# A nanobody against the histidine loop of a bacterial ferredoxin

A histidine in a surface loop marks this binding site on the ferredoxin subunit of a bacterial non-heme iron oxygenase. Nearby strands mix nonpolar side chains with glutamates, and a second loop presents cysteine, methionine and proline.

Target sequence: MGEFVKVAKTSDIPAGTVKSFVVENEVIAIFNLNNNYYALKDQCSHMELPLSDGILEDDIIVCAYHGAEFDIKTGDVLCMPAVEPVESFEVKVEDEQIYVSID

Starting nanobody (VHH): QVQLVESGGGLVQPGGSLRLSCVASGFTGSYVVMNWFRQAPGKEREFVAGVDLRTSDTYYADSVKGRFTVSRDDAKNTVYLQMNSLKPEDTGVYYCKRIDFDEGLILWGQGTQVTVSS

A model of the two together, with the target as the first chain:
């Protein structure tokens, strides 16, 4: 069980958007889908392409690396040519503050 | 106003060849990925091949490597899929998908039918 670390306010991430944050040596993409918050490692592949620079369509993030698609809730691969899932992290929201558990 | 139009599908015998075209009009983006997908009856749409128009990197599903080649003609805003050594399992509707990261725009074409049968 990892500890939750405060990352941002809910107001920092408007609905339908994704933002990148550095948390305890991890670069984390945090997504707001209809005021539900999800967190993935902000790296699409072995390359230096941030997932957060992709195109967010509802619960799918489309990465610039070959147009790979991932489920923002789980990091699962949804569409080739993606090869591996993206690591996901637990998120909780309290008092308009967003917390992420790295472990 | 913006359109993707596939063409070049048809009926071909096993071992034959076809070249598909995907013509994009009304677009101005340069940070673009163009992917080909196909969907056989009763199956989910699957990735076939693609090209990153900024880097010119091409990439292929394992099932088509060595048989299919993606190419482009930027003057005509066209991406091609050269399909050689066609097999019955290549039968399906082929779609092009354009992902424009400058505009944040994803579009699908309407598809072109490829049928590989004796």
């Amino acid at each position: 069980m990892g500890e939750f670390v405060k990352v941002a306010k809910t107001s920092d991430i408007p609905a339908g958007t994704v933002k990148s944050f550095v948390v305890e040596n991890e670069v984390i993409a945090i997504f707001n889908l209809n005021n539900n918050y999800y967190a993935l490692k902000d790296q699409c592949s072995h390359m230096e392409l941030p997932l957060s620079d992709g195109i967010l369509e509802d619960d799918i993030i489309v990465c610039a690396y070959h147009g790979a698609e991932f489920d923002i809730k789980t990091g699962d691969v949804l569409c080739m040519p993606a090869v591996e899932p993206v690591e996901s992290f637990e998120v909780k929201v309290e008092d308009e503050q967003i917390y992420v558990s790295i472990d | 106003q913006v359109q993707l139009v596939e063409s070049g599908g048809g009926l071909v015998q096993p071992g034959g060849s076809l070249r598909l075209s995907c013509v994009a009009s009304g677009f101005t983006g340069s940070y673009v990925v163009m992917n080909w997908f196909r969907q056989a009856p009763g199956k989910e749409r699957e990735f076939v091949a693609g090209v990153d128009l900024r880097t010119s990197d091409t990439y292929y599903a394992d099932s088509v490597k060595g048989r299919f080649t993606v190419s482009r003609d930027d003057a005509k805003n066209t991406v091609y899929l050269q399909m050689n050594s066609l097999k019955p399992e290549d039968t399906g509707v082929y779609y092009c998908k354009r992902i424009d990261f400058d505009e944040g725009l994803i579009l699908w074409g309407q598809g072109t039918q490829v049928t590989v049968s004796s």

Every structure and every effect on binding described here is computed, not measured. Residues are numbered sequentially along each chain, without an antibody numbering scheme.

In the starting complex, the binder's CDR3 covers the strands: I99, F101 and I106 lie on a patch around target I55 and V62, while K97 forms a salt bridge with target E69. Binder V33 in CDR1 and Y59 in CDR2 meet the histidine, H66, and Y59 also reaches target P81. Framework residues F37 and F47 rest on target C79 and M80. Each mutant is made from the best design so far and compared with it.

## The nonpolar patch and the histidine loop

Following F101L, the binder's predicted affinity for the target is maintained. The phenylalanine spans target I55, V62, C63 and A64, whereas the smaller leucine settles against A64 and H66. Binder Y31 gains a hydrogen bond to the backbone of target Y65, and binder Y59 trades target H66 for M80. Gains and losses appear to balance, and the starting design is kept.

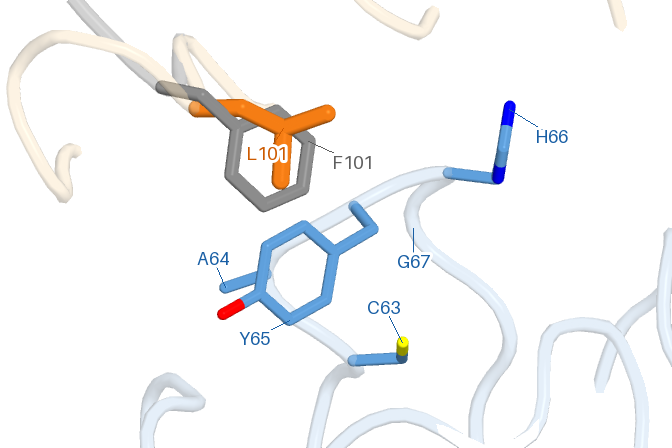
F101L is shown near target A64 and H66, with the old binder laid onto the new pose, the old side chain gray, the new one orange and target residues blue. In every panel, a dashed line is a polar contact in that particular model; a bond that most other predictions lack is treated as absent in the text.

With Y31L, Y59H and F101Y together, modelled binding is sharply reduced. The original residues graze target A64, lean on H66 and P81, and cover the nonpolar patch, respectively. The mutant cannot be placed reliably on the target. Burying a new hydroxyl at position 101 could be costly, but that effect cannot be separated from the other swaps.

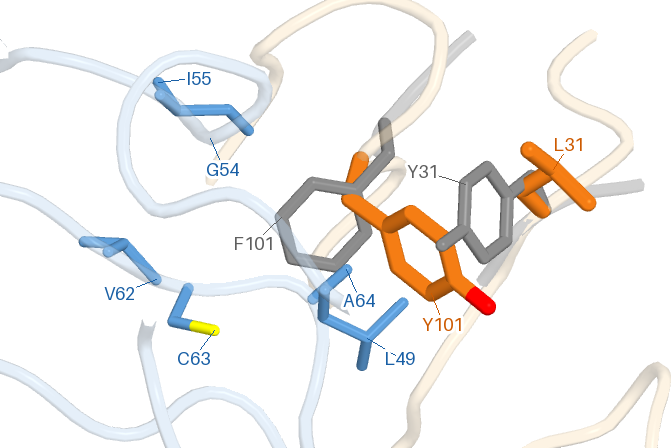
F101Y and Y31L are laid onto the earlier pose, with target I55, V62 and A64.

After N35R and Y59E, the complex shows impaired binding in the prediction, and its arrangement is uncertain. Binder N35 only brushes target G67, so there may be little room for arginine, while glutamate replaces the ring that lies on target H66 and P81. Either new charge may suit this surface poorly.

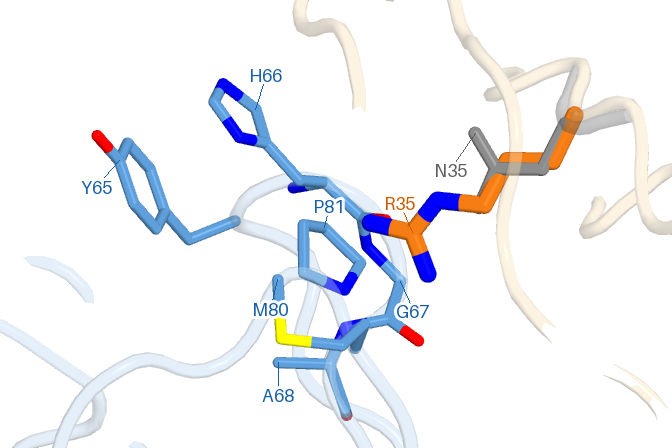
N35R is overlaid on the earlier pose beside target H66, G67 and M80.

When F101K is tried, computed binding drops steeply and no dependable pose remains. This single swap ties the loss to position 101. A likely reason is that target I55, V62, C63 and A64 offer no charged partner to repay lysine for leaving water.

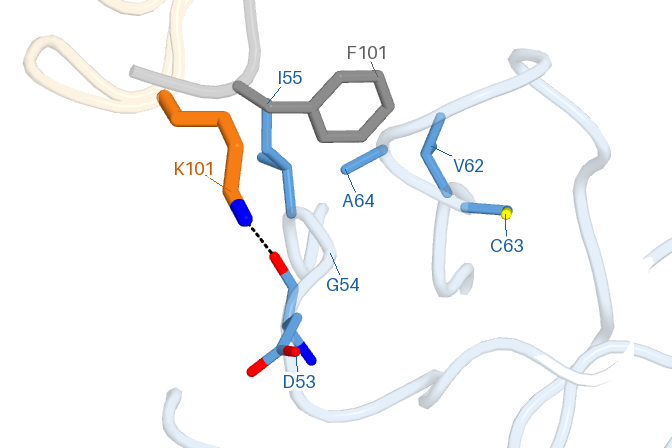
F101K is shown with target I55, V62, C63 and A64.

Following F101V, expected affinity decreases greatly, and the binder has no well-defined placement. Valine is nonpolar, like the tolerated leucine, so hydrophobicity alone is not enough. Being shorter and branched next to the backbone, it probably cannot reach the surfaces that phenylalanine or leucine covers.

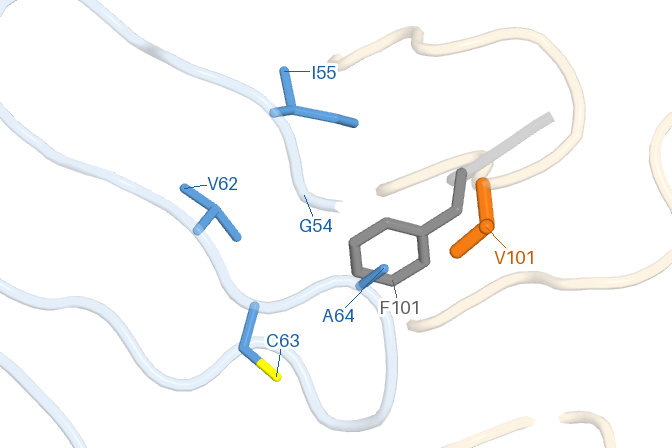
F101V is shown beside target I55, V62 and A64.

With V33A, predicted binding is reduced. The valine sits against target H66, and trimming it to alanine leaves the pose in doubt. Its methyl groups seem to help seat the histidine loop in this design.

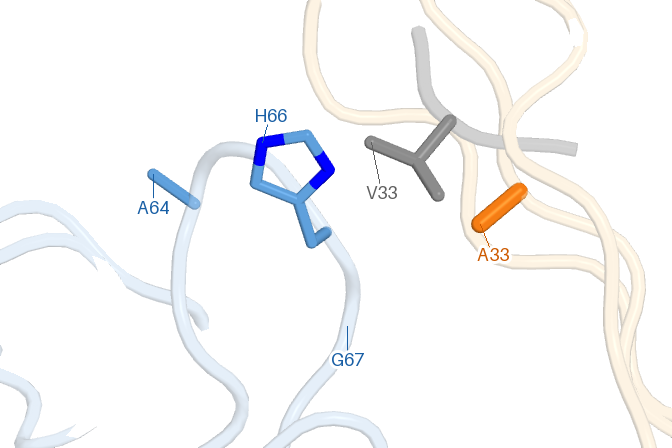
V33A is shown with target A64, H66 and G67.

## Around target E69 and H66

After N35S, K97T and D100Q, the modelled complex shows severely impaired binding and no settled geometry. Binder N35 and D100 make only glancing contact, with target G67 and I55, but K97 supplies the salt bridge to target E69. Threonine has neither the charge nor the length to replace it, which makes K97T a plausible, unproven cause.

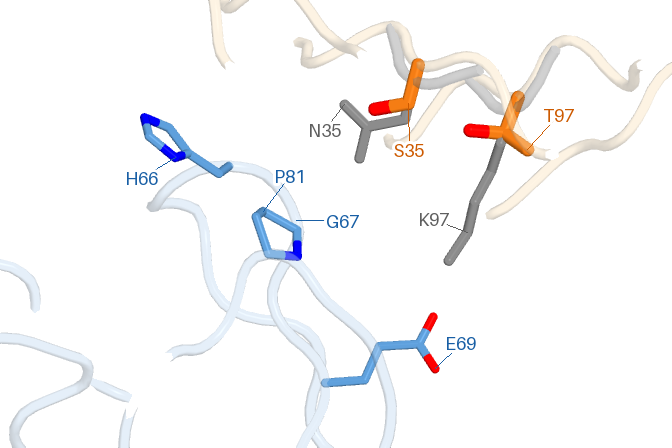
N35S and K97T are placed on the earlier pose near target G67 and E69.

When D52E, Y59F and I106N are tried, predicted binding falls a long way, with no trustworthy pose to inspect. Binder D52 has no steady partner, and Y59F keeps the ring while removing its hydroxyl. I106N puts a polar amide where isoleucine lies across target I55 and E57. That is the largest chemical change, though the swaps are not tested separately.

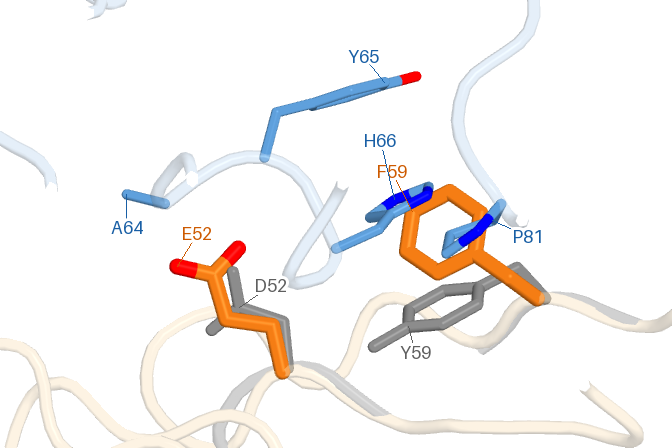
Y59F and D52E are laid onto the earlier pose near target H66 and P81.

Following Y59W and I99K, computed affinity increases. Tryptophan keeps the tyrosine's contacts with target H66 and P81. Lysine still touches target V62, as isoleucine does, and adds a salt bridge to E69 and a hydrogen bond to the backbone of G67.

Lysine can do both jobs because it has a hydrocarbon stem and a charged tip, and here the tip finds an acidic partner. The new contacts point to I99K, although W59 may contribute. Both swaps enter the best design so far.

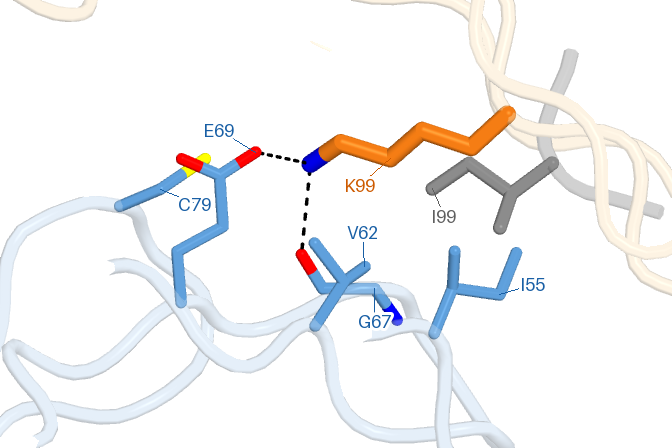
I99K is shown with target V62, G67 and E69.

With F101L made in this new background, predicted binding is enhanced, and the swap is carried forward. The phenylalanine here touches target I55, V62, C63, A64 and G67, while leucine lies against H66 and G67. Binder W59 shifts from target H66 to M80. The histidine also loses its contact with binder V33 and a hydrogen bond from binder D52.

These exchanges do not obviously explain a gain. The same swap is neutral in the starting design, so its value appears to depend on K99, W59 or both.

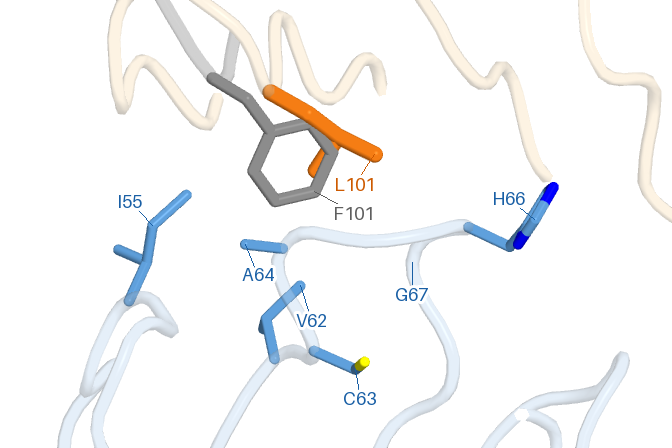
F101L is shown among target V62, A64, H66 and G67.

## The strands and the rim by target D53

After V32N, D57V and G104R, the complex is predicted to show impaired binding. Binder positions 32 and 57 have no lasting target contact before or after. Glycine 104 scarcely meets target I55, whereas arginine lies against it and hydrogen bonds to the backbone of target D53 and G54. The contacts therefore do not explain the loss, which might arise within the binder's own loops.

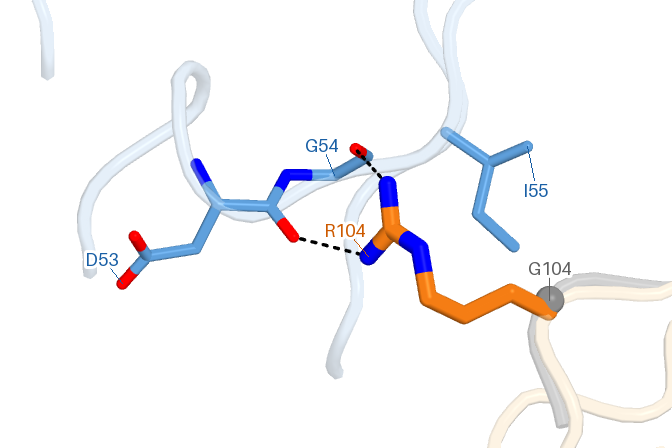
G104R is shown with target D53, G54 and I55.

When K99R is tried, modelled binding drops sharply and the pose becomes unreliable. Arginine retains the positive charge, so charge alone cannot account for lysine's fit. Its broad, flat end may be unable to engage target E69 and the G67 backbone as the compact amino group does.

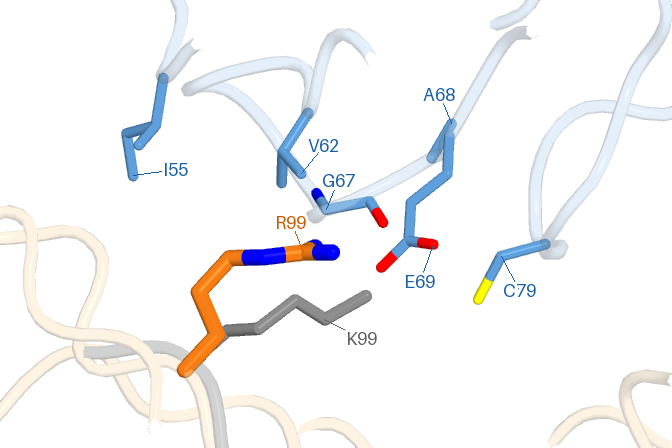
K99R is overlaid on the earlier pose beside target V62, G67 and E69.

Following R54Y and I106M, predicted affinity decreases. Binder R54 only skims target H66, and tyrosine finds no steady contact. Methionine touches the same target residues as isoleucine: I55, E57 and V62. Its greater flexibility could carry a cost, as could the loss of arginine's charge, but the contacts leave the cause open.

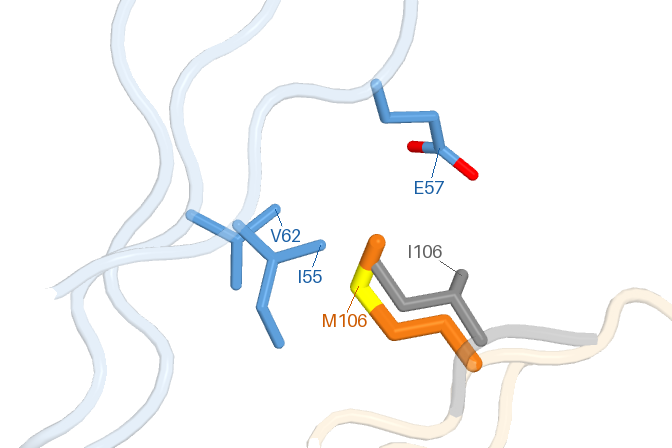
I106M is shown against target I55, E57 and V62.

With W59Y, D102G and G104R, computed binding is enhanced, and all three swaps pass into the best design so far. Tyrosine preserves the tryptophan's contacts with target M80 and P81, and binder position 102 has no steady partner either way. R104 again replaces a faint touch on target I55 with close packing and hydrogen bonds to the D53 and G54 backbone. Binder L101 also gains target A64.

Arginine is well suited to donating hydrogen bonds to backbone carbonyls, and glycine at 102 may help CDR3 adjust. Yet the same arginine contacts appear in an earlier, poorer mutant, so the gain belongs to the combination.

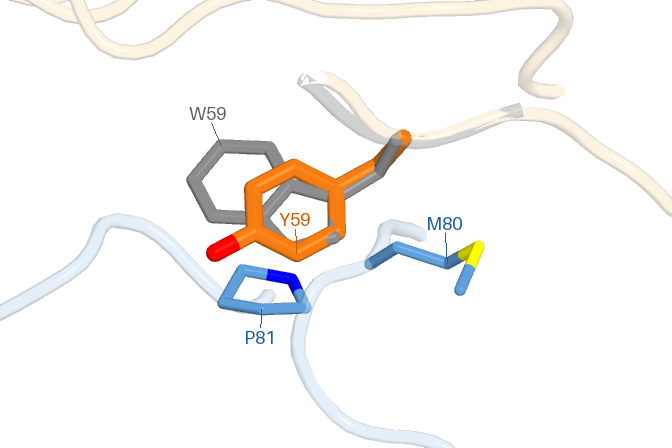
W59Y is shown beside target M80 and P81.

## Across the CDR3 footprint

After Y59W and L101A, the predicted complex shows greatly impaired binding. Leucine fits against target A64, H66 and G67, whereas alanine hardly reaches A64. Binder W59 and V33 pick up target H66, but binder Y31 loses its hydrogen bond to target Y65. Since tryptophan is accommodated in earlier designs, the space left by leucine is the likelier cause.

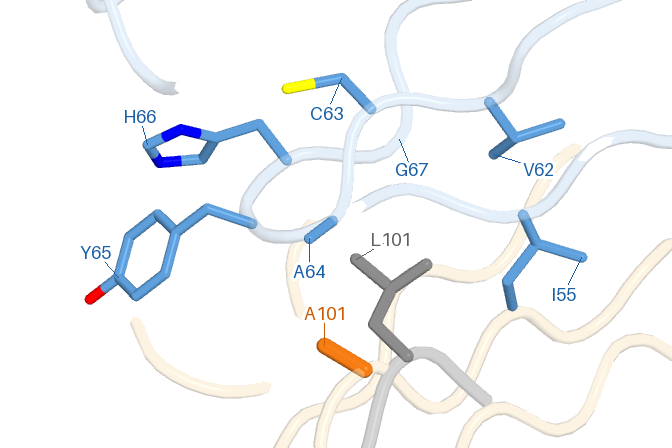
L101A is shown with target A64, H66 and G67.

When Y59N, K97L and L101Y are tried, expected binding falls steeply, and no convincing pose emerges. The swaps remove the ring on target M80 and P81, eliminate K97's salt bridges to target E57 and E69, and put a bulkier, more polar residue against the histidine loop. Any of these could contribute.

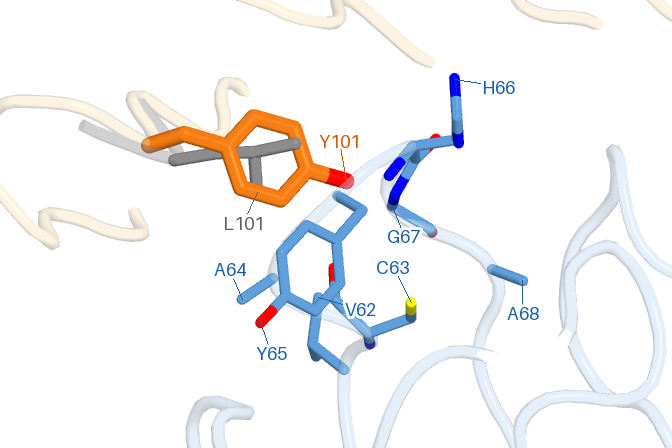
L101Y is laid onto the earlier pose near target A64, H66 and G67.

Following Y31F, R54E and K99I, modelled affinity decreases greatly. Phenylalanine lacks tyrosine's hydroxyl, and the hydrogen bond to the target Y65 backbone disappears. Isoleucine touches target V62 but cannot reproduce lysine's bonds to G67 and E69. Binder L101 and I106 also lose target G67 and V62, respectively, while binder position 54 has no steady contact either way. The lost polar bonds offer a reasonable explanation, without singling out one swap.

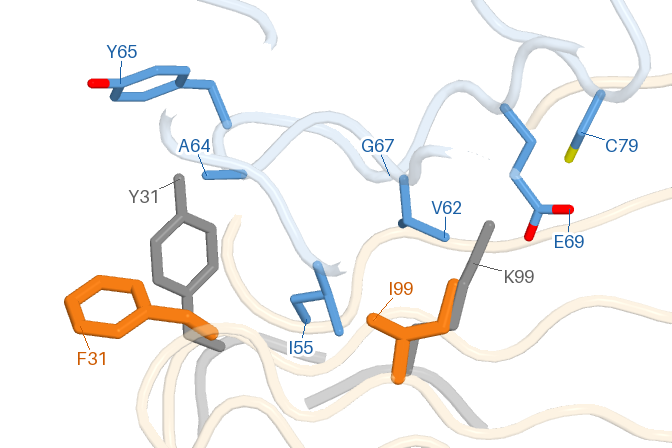
K99I and Y31F are shown with target V62, Y65, G67 and E69.

With R104K, predicted binding is essentially unaltered. Lysine keeps the contact with target I55 and the hydrogen bond to the D53 backbone, but loses the bond to G54. That bond seems dispensable, and with no clear gain from the swap, arginine stays.

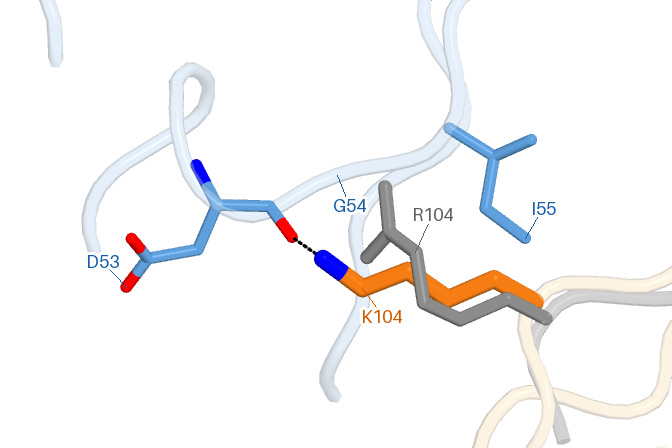
R104K is shown beside target D53, G54 and I55.

## The whole interface

The best design overall carries I99K, F101L, D102G and G104R, with position 59 back at tyrosine. It is predicted to bind far better than the starting nanobody, and its interface is modelled with confidence.

Final sequence: QVQLVESGGGLVQPGGSLRLSCVASGFTGSYVVMNWFRQAPGKEREFVAGVDLRTSDTYYADSVKGRFTVSRDDAKNTVYLQMNSLKPEDTGVYYCKRKDLGERLILWGQGTQVTVSS

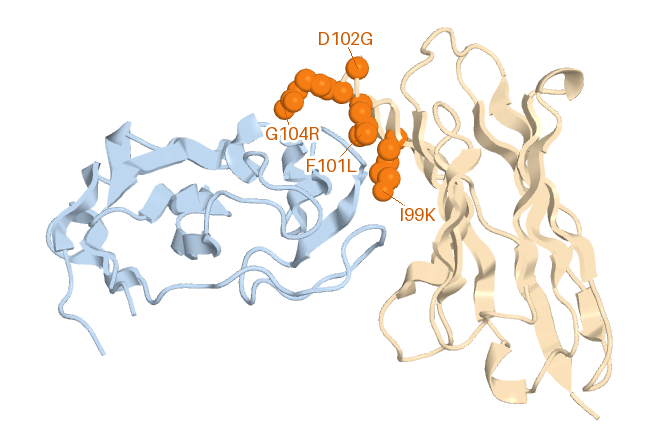
The final complex is shown with the target pale blue, the binder pale orange and the side chains that differ from the start as orange spheres.

The predictions favor a binder whose CDR3 meets the target's glutamates with lysines. Binder K97 pairs with target E57 and E69, while K99 engages E69 and the G67 backbone. Position 99 appears to need lysine's shape as well as its charge, since arginine fares badly there. Position 104, beside target D53 and I55, accepts either long basic side chain, here in company with glycine at 102.

Nonpolar contacts complete the interface. In the improved background, leucine is favored at binder position 101, against target A64, H66 and G67, and isoleucine at 106 covers the strands. Tyrosine or tryptophan at 59 joins framework F37 and F47 on the target's C79 to P81 loop. Binder Y31 hydrogen bonds to the target Y65 backbone and binder W108 to target E57, although the framework contacts are not tested by any swap.

The clearest things to avoid, according to the predictions, are lysine or valine at 101, arginine at 99 and, in the starting design, alanine at 33. Combined swaps argue more tentatively against alanine or tyrosine at 101, replacing isoleucine at 106, and giving up either lysine, the large aromatic ring at 59 or the hydroxyl of Y31.